We start with a 64-residue minibinder whose two helices lie against a helical target, a UVR domain-containing protein.

Here is the target: MTDRTRLEQRLAWALHGIRQSWGYADSARQVLDQLADAFPGEVEAAARISHLEGELRSMEFQRDTARAQLRAHIARAERKAERQ

And here is the starting design: MSREKLIKRLLKKLKKIRKDLLKLFKKLESDPSDEIVAEIEEKFDQWDRAMIAARILVEIIKND

Structure prediction before any mutation:
Amino acid sequence: MTDRTRLEQRLAWALHGIRQSWGYADSARQVLDQLADAFPGEVEAAARISHLEGELRSMEFQRDTARAQLRAHIARAERKAERQ
Amino acid sequence: MSREKLIKRLLKKLKKIRKDLLKLFKKLESDPSDEIVAEIEEKFDQWDRAMIAARILVEIIKND
Repeated sequence: MTDRTRLEQRLAWALHGIRQSWGYADSARQVLDQLADAFPGEVEAAARISHLEGELRSMEFQRDTARAQLRAHIARAERKAERQ
Repeated sequence: MSREKLIKRLLKKLKKIRKDLLKLFKKLESDPSDEIVAEIEEKFDQWDRAMIAARILVEIIKND
């Protein structure tokens, strides 16, 4: 399996769960074909990518924090059920 | 659609998912039901998948 083909399969899996919100226009193949165009300016692209990575790390932290809140809610609900 | 726009669109989607989750957590406070928990779990699945898609796209760009 080629590296591009493996990436297409994994991207398709990730996008499947959000495709309703995405609007059906994109597939992993179409997204990767759009990315096959040459990036202009490697230095400026690197700076923009670094910023995007920072935003992704922030969203990951926020997701993990929100998940902890749900776990706390479930634990409180379980303690309440045990007292009844 | 440019590569930057695709990644920014995914970030916008991630921020929308977060906003929807905040509303669901408020709803859960007034209605602690299994149905609301299930809606929250579905939003986390959407968040997880969008994060993976965004990371793959960034990695593709970095390796070009």

The binder's I7, L11, F25, F44, W47 and M51 cover a largely hydrophobic stripe running through target L52, L56, M59, A66 and L70, with salt bridges along its edges. Every structure and outcome we discuss comes from computation, and none from measurement. We build each mutant on the running best and compare the two.

We begin with I7K/L11V, whose predicted effect on binding is detrimental. Binder I7 rests on target L52, and L11 on target E55 and L56. The mutant cannot be placed reliably, but a charge beside leucine and a shorter neighbor plausibly spoil this packing.

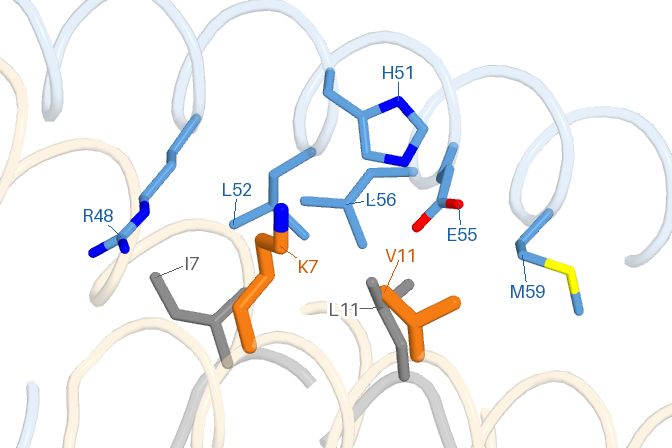
I7K/L11V near target L52, E55 and L56, with old side chains gray, new ones orange and target residues blue. In every panel, a dashed line is a polar contact in that particular model; only those that persist from model to model count as bonds in the text.

The R3V/K15W/F44Q/M51I mutant is predicted to bind less avidly than the running best. It gives up K15's salt bridge to target E55 and alters three other contacting side chains. With no dependable structure, we cannot divide the blame.

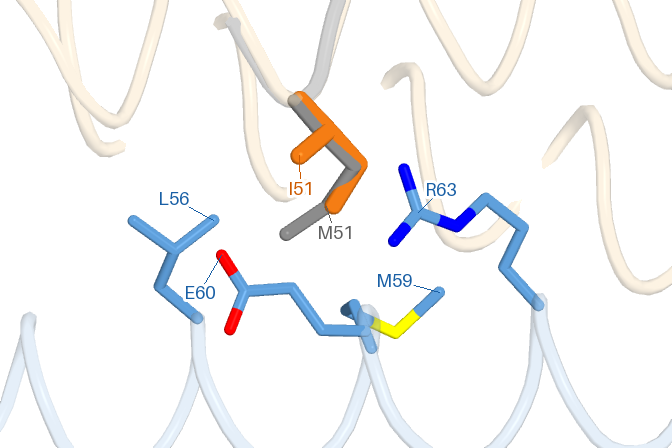
M51I beside target L56, M59, E60 and R63.

Versus the running best, R55A/I61M is expected to be the stronger binder, and we keep it. Binder R55 pairs with target E60 but also sits near the positive target R63; alanine removes both interactions and just grazes target L56. M61 retains the contact with target I49 and loses F39. Relief of repulsion may help, though the whole pose also shifts.

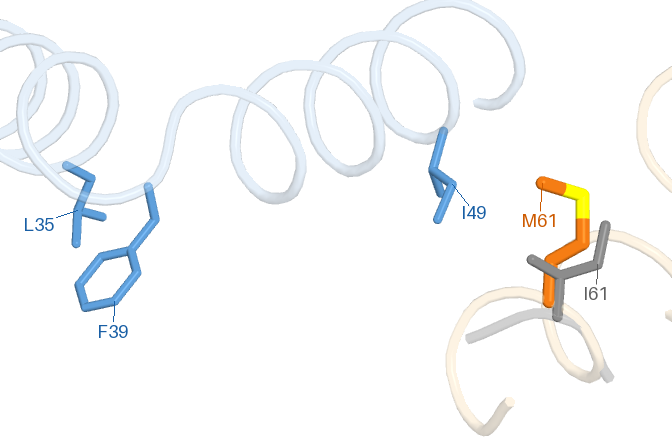
I61M with target L35, F39 and I49.

Carrying W47E/D48S/M51S/V58I, the binder is predicted to bind far worse. The mutations remove a broad indole from target M59, Q62 and R63, salt bridges to target R63 and R67, and a methionine lying across target L56 and M59. No clear pose emerges; perhaps too much support goes at once.

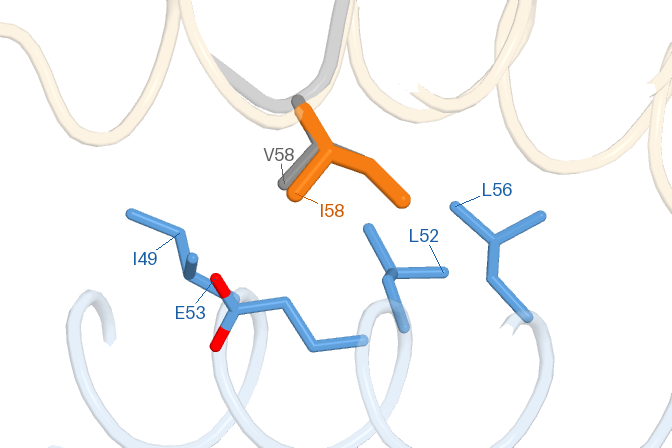
V58I, overlaid on the earlier pose, near target L52, E53 and L56.

With F44L/M51S, the modelled binder holds the target more firmly, so both mutations stay. Where F44 spans target R63, A66, R67 and L70, leucine touches only R67. S51 trades methionine's packing for a hydrogen bond to target E60. Elsewhere, binder D45 gains a salt bridge to target R67, and binder E4 reaches target L52. Smaller side chains may let the helices settle more comfortably.

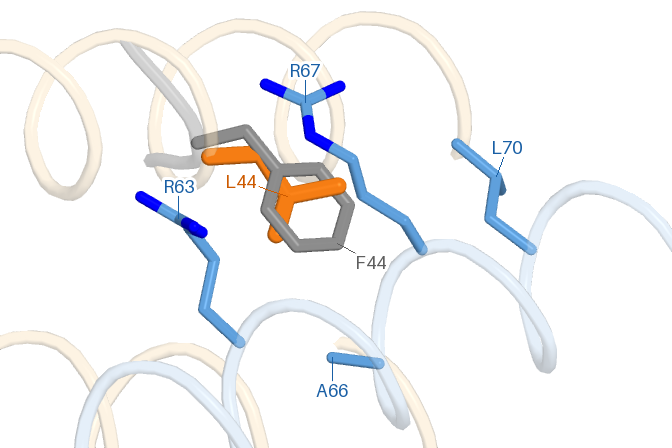
F44L against target R63, A66, R67 and L70.

The computed effect of I7V/L14N/E41Q/V58I on binding is favorable, and we carry all four forward. V58 meets only target E53, whereas isoleucine, one carbon larger, also reaches L52 and L56. Q41 settles against target L70, V7 keeps target L52, and N14 largely lets go of target M59. Fuller coverage of the leucines is a reasonable explanation, although no mutation is isolated.

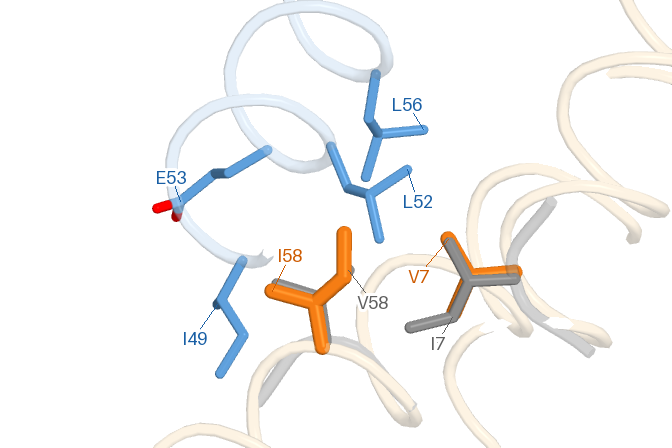
V58I and I7V around target I49, L52, E53 and L56.

The V7A/A54L mutant is expected to bind less avidly than the running best. Position 7 still contacts target L52, and position 54 target L56, but their neighbors rearrange. Despite some gains, binder K8 loses target L52, L11 loses target L56, and D45 loses its salt bridge. The bulkier leucine may be displacing useful packing.

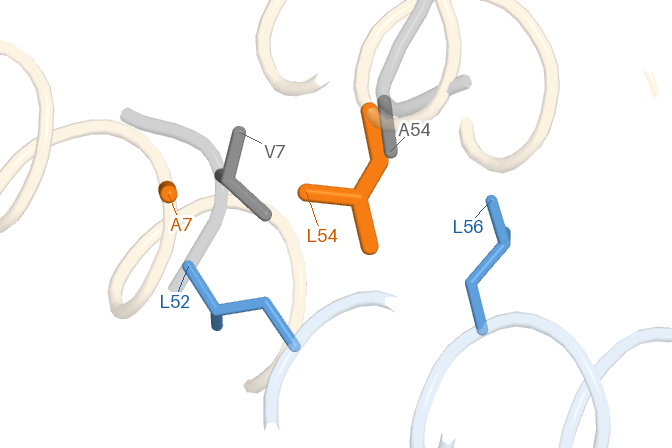
V7A/A54L next to target L52 and L56.

Versus the running best, R3K/R18N/D48S/I60E is predicted to be the stronger binder, and it takes over. N18 keeps the hydrogen bond to target Q62 without arginine's packing. S48 replaces salt bridges to target R63 and R67 with a hydrogen bond to R67, and binder V37 gains target L70. Positions 3 and 60 have no lasting contact before or after. These contacts do not readily explain the gain. Notice, though, that we have now accepted every mutation in W47E/D48S/M51S/V58I except W47E. That makes it the main suspect there, allowing for the different backgrounds.

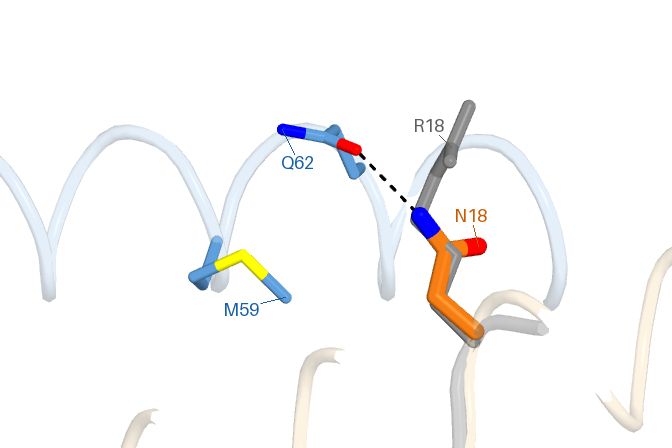
R18N beside target M59 and Q62.

Carrying K13E/A50N, the binder is expected to bind like the running best, which we retain. Neither position engages the target steadily in either form. Binder L44 and S48 pick up contacts around target R63, A66 and R67, without evident benefit.

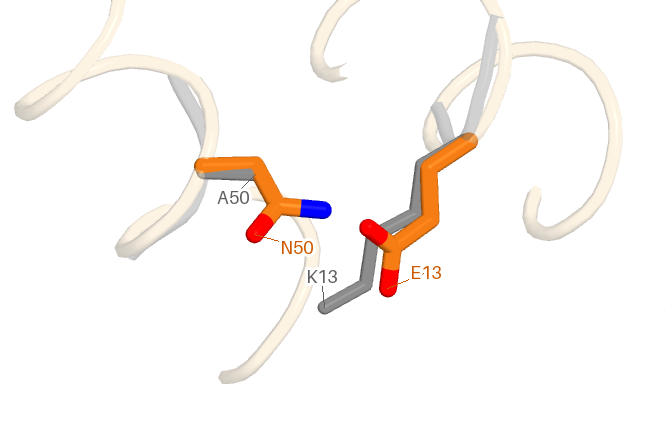
K13E/A50N, with no target residue near enough to draw.

With L21V/E35K, the modelled binder holds the target about as firmly, and we adopt neither mutation. Leucine and valine alike only brush target A66, and position 35 stays out of contact, which may explain the tolerance. Binder S51's hydrogen bond to target E60 disappears at no apparent cost.

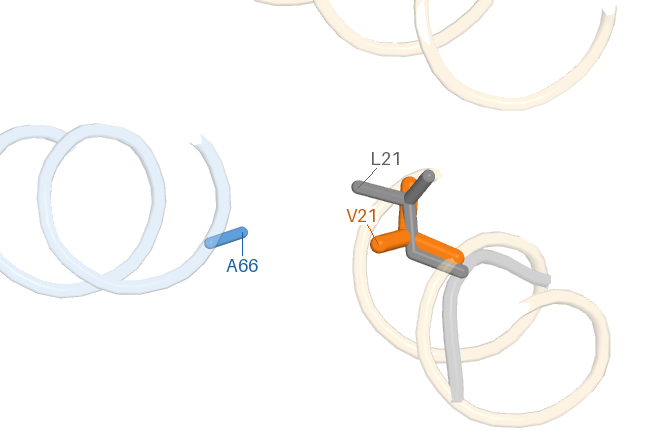
L21V near target A66.

The predicted effect of E4K/I40R/I58K/M61G on binding is severely detrimental. E4K reverses the charge facing target R48, I40R and I58K put charges where isoleucines cover target leucines, and M61G removes the side chain resting on target I49. Any of these could hurt, and we have no trustworthy pose to consult.

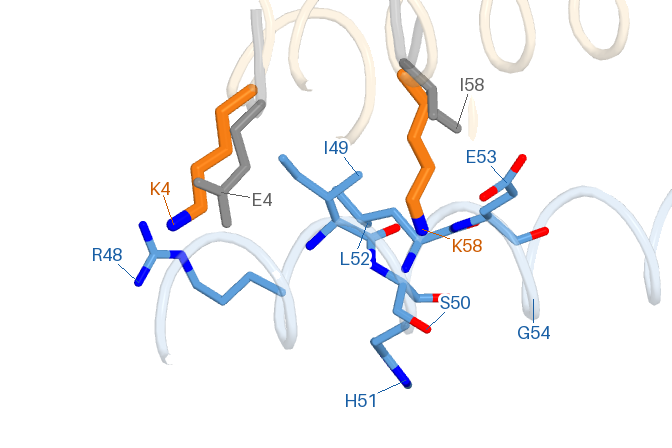
I58K and E4K, overlaid on the earlier pose, near target R48, L52 and E53.

The V37T/S48R/A54R/E59Q mutant is expected to bind far less avidly. In the running best, V37 lies on target L70 and I74, S48 bonds to target R67, and A54 fits against target L56. The mutant's placement is uncertain, but one new arginine could repel target R67 while the other crowds target L56.

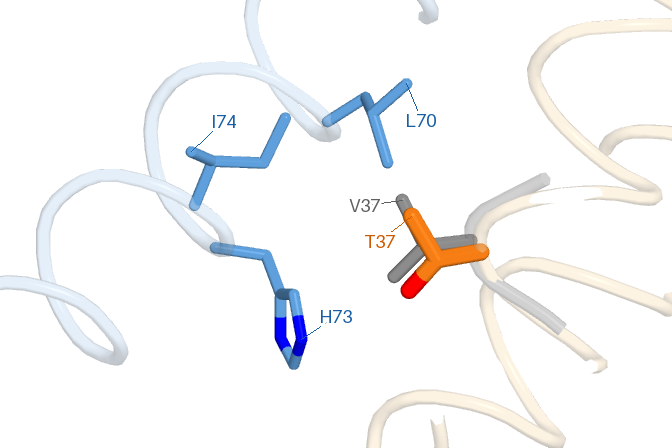
V37T, overlaid on the earlier pose, with target L70, H73 and I74.

Versus the running best, L44V/S51E/A55L/K62L is predicted to be much the weaker binder. K62L forfeits the salt bridge to target E53, while S51E puts an acid where serine bonds to target E60. Unfavorable charge on this acidic edge is a plausible cause, but the side chains near target R67 and L56 change too, and the new contacts are unresolved.

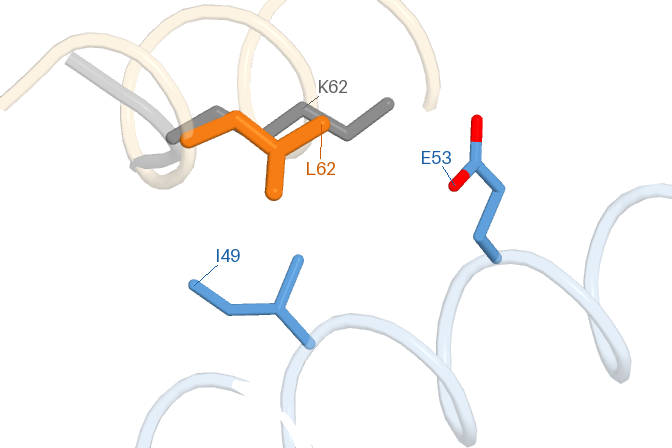
K62L, overlaid on the earlier pose, beside target I49 and E53.

Carrying K15M/I58K, the binder is computed to bind far worse. Methionine cannot keep the salt bridge to target E55, and lysine brings a charge to the patch formed by target L52 and L56. Nearby target E53 might seem a partner for that lysine, yet no convincing complex appears.

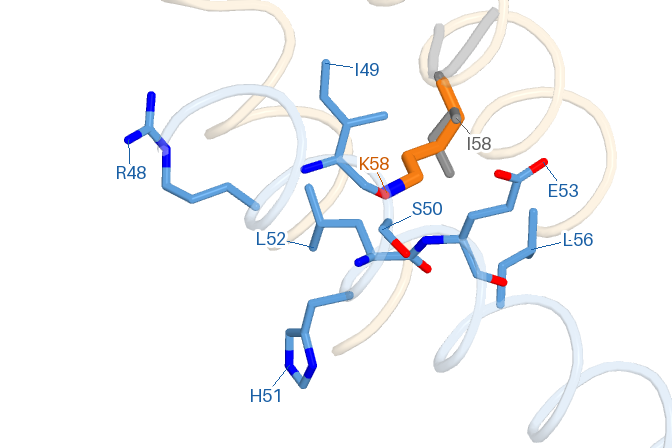
I58K, overlaid on the earlier pose, among target I49, L52, E53 and L56.

With K15R/L22K, the binder is predicted to hold the target about as firmly, so the running best stands. Arginine reproduces lysine's salt bridge to target E55 and its contact with M59, suggesting that either long, positive side chain serves. Position 22 has no persistent contact either way.

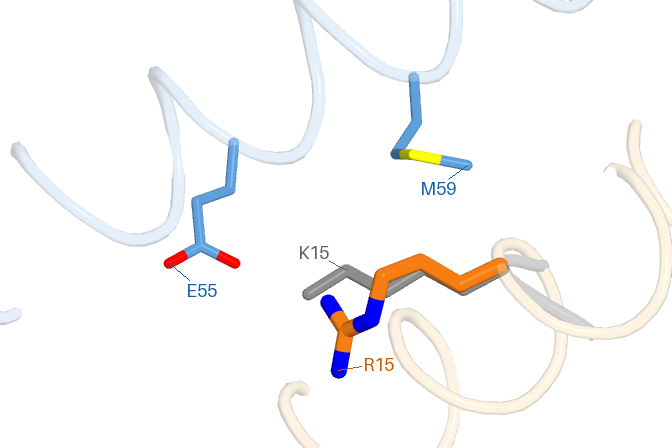
K15R with target E55 and M59.

The expected effect of L11V/L28M/I58H/E59I on binding is strongly detrimental. Binder L11 and I58 both cover target L56, and a shorter valine and a polar histidine may cover it poorly. L28M also alters the contact with target H73. Removing binder E59's charge near target E53 does not rescue the combination, and without a credible pose the cause stays open.

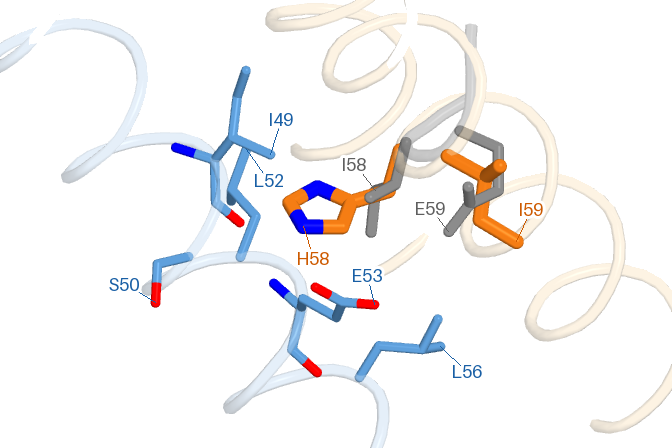
I58H and E59I, overlaid on the earlier pose, near target L52, E53 and L56.

Our best design overall is therefore the one reached with R3K/R18N/D48S/I60E, which also carries R55A/I61M, F44L/M51S and I7V/L14N/E41Q/V58I. It is predicted to bind far better than the start, with a confidently modelled interface.

Here is its sequence: MSKEKLVKRLLKKNKKINKDLLKLFKKLESDPSDEIVAEIQEKLDQWSRASIAAAILIEEMKND

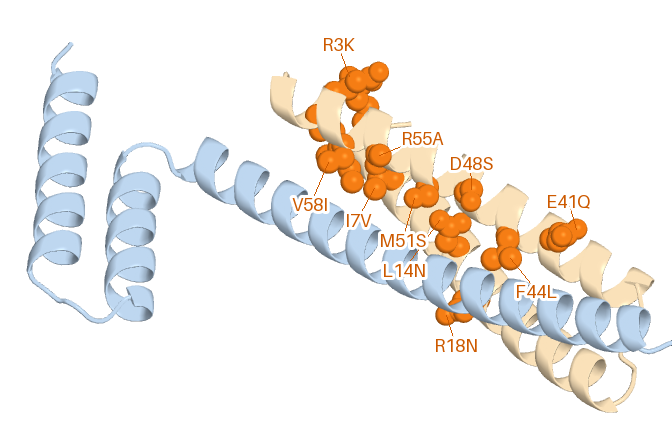
The final complex, with the target pale blue, the binder pale orange and side chains that differ from the start as orange spheres.

So what does this target want? The predictions favor well-fitted hydrophobic side chains along its stripe: binder V7, L11, A54 and I58 over target L52 and L56, M61 on target I49, W47 across target M59, Q62 and R63, and F25, V37 and I40 around target L70.

Along the edges, they favor complementary charges: an acid at binder position 4 for target R48, lysine or arginine at 15 for target E55, and lysine at 62 for target E53. Small polar side chains suffice at binder positions 18, 48 and 51, as do leucine at 44 and alanine at 55.

Because the mutations come in groups, these individual preferences remain inferences. Taken together, the predictions advise against charged or polar residues at binder positions 7 and 58, extra bulk at 54, shortening L11, replacing W47 with an acid, and giving up the salt bridges to target R48, E53 and E55.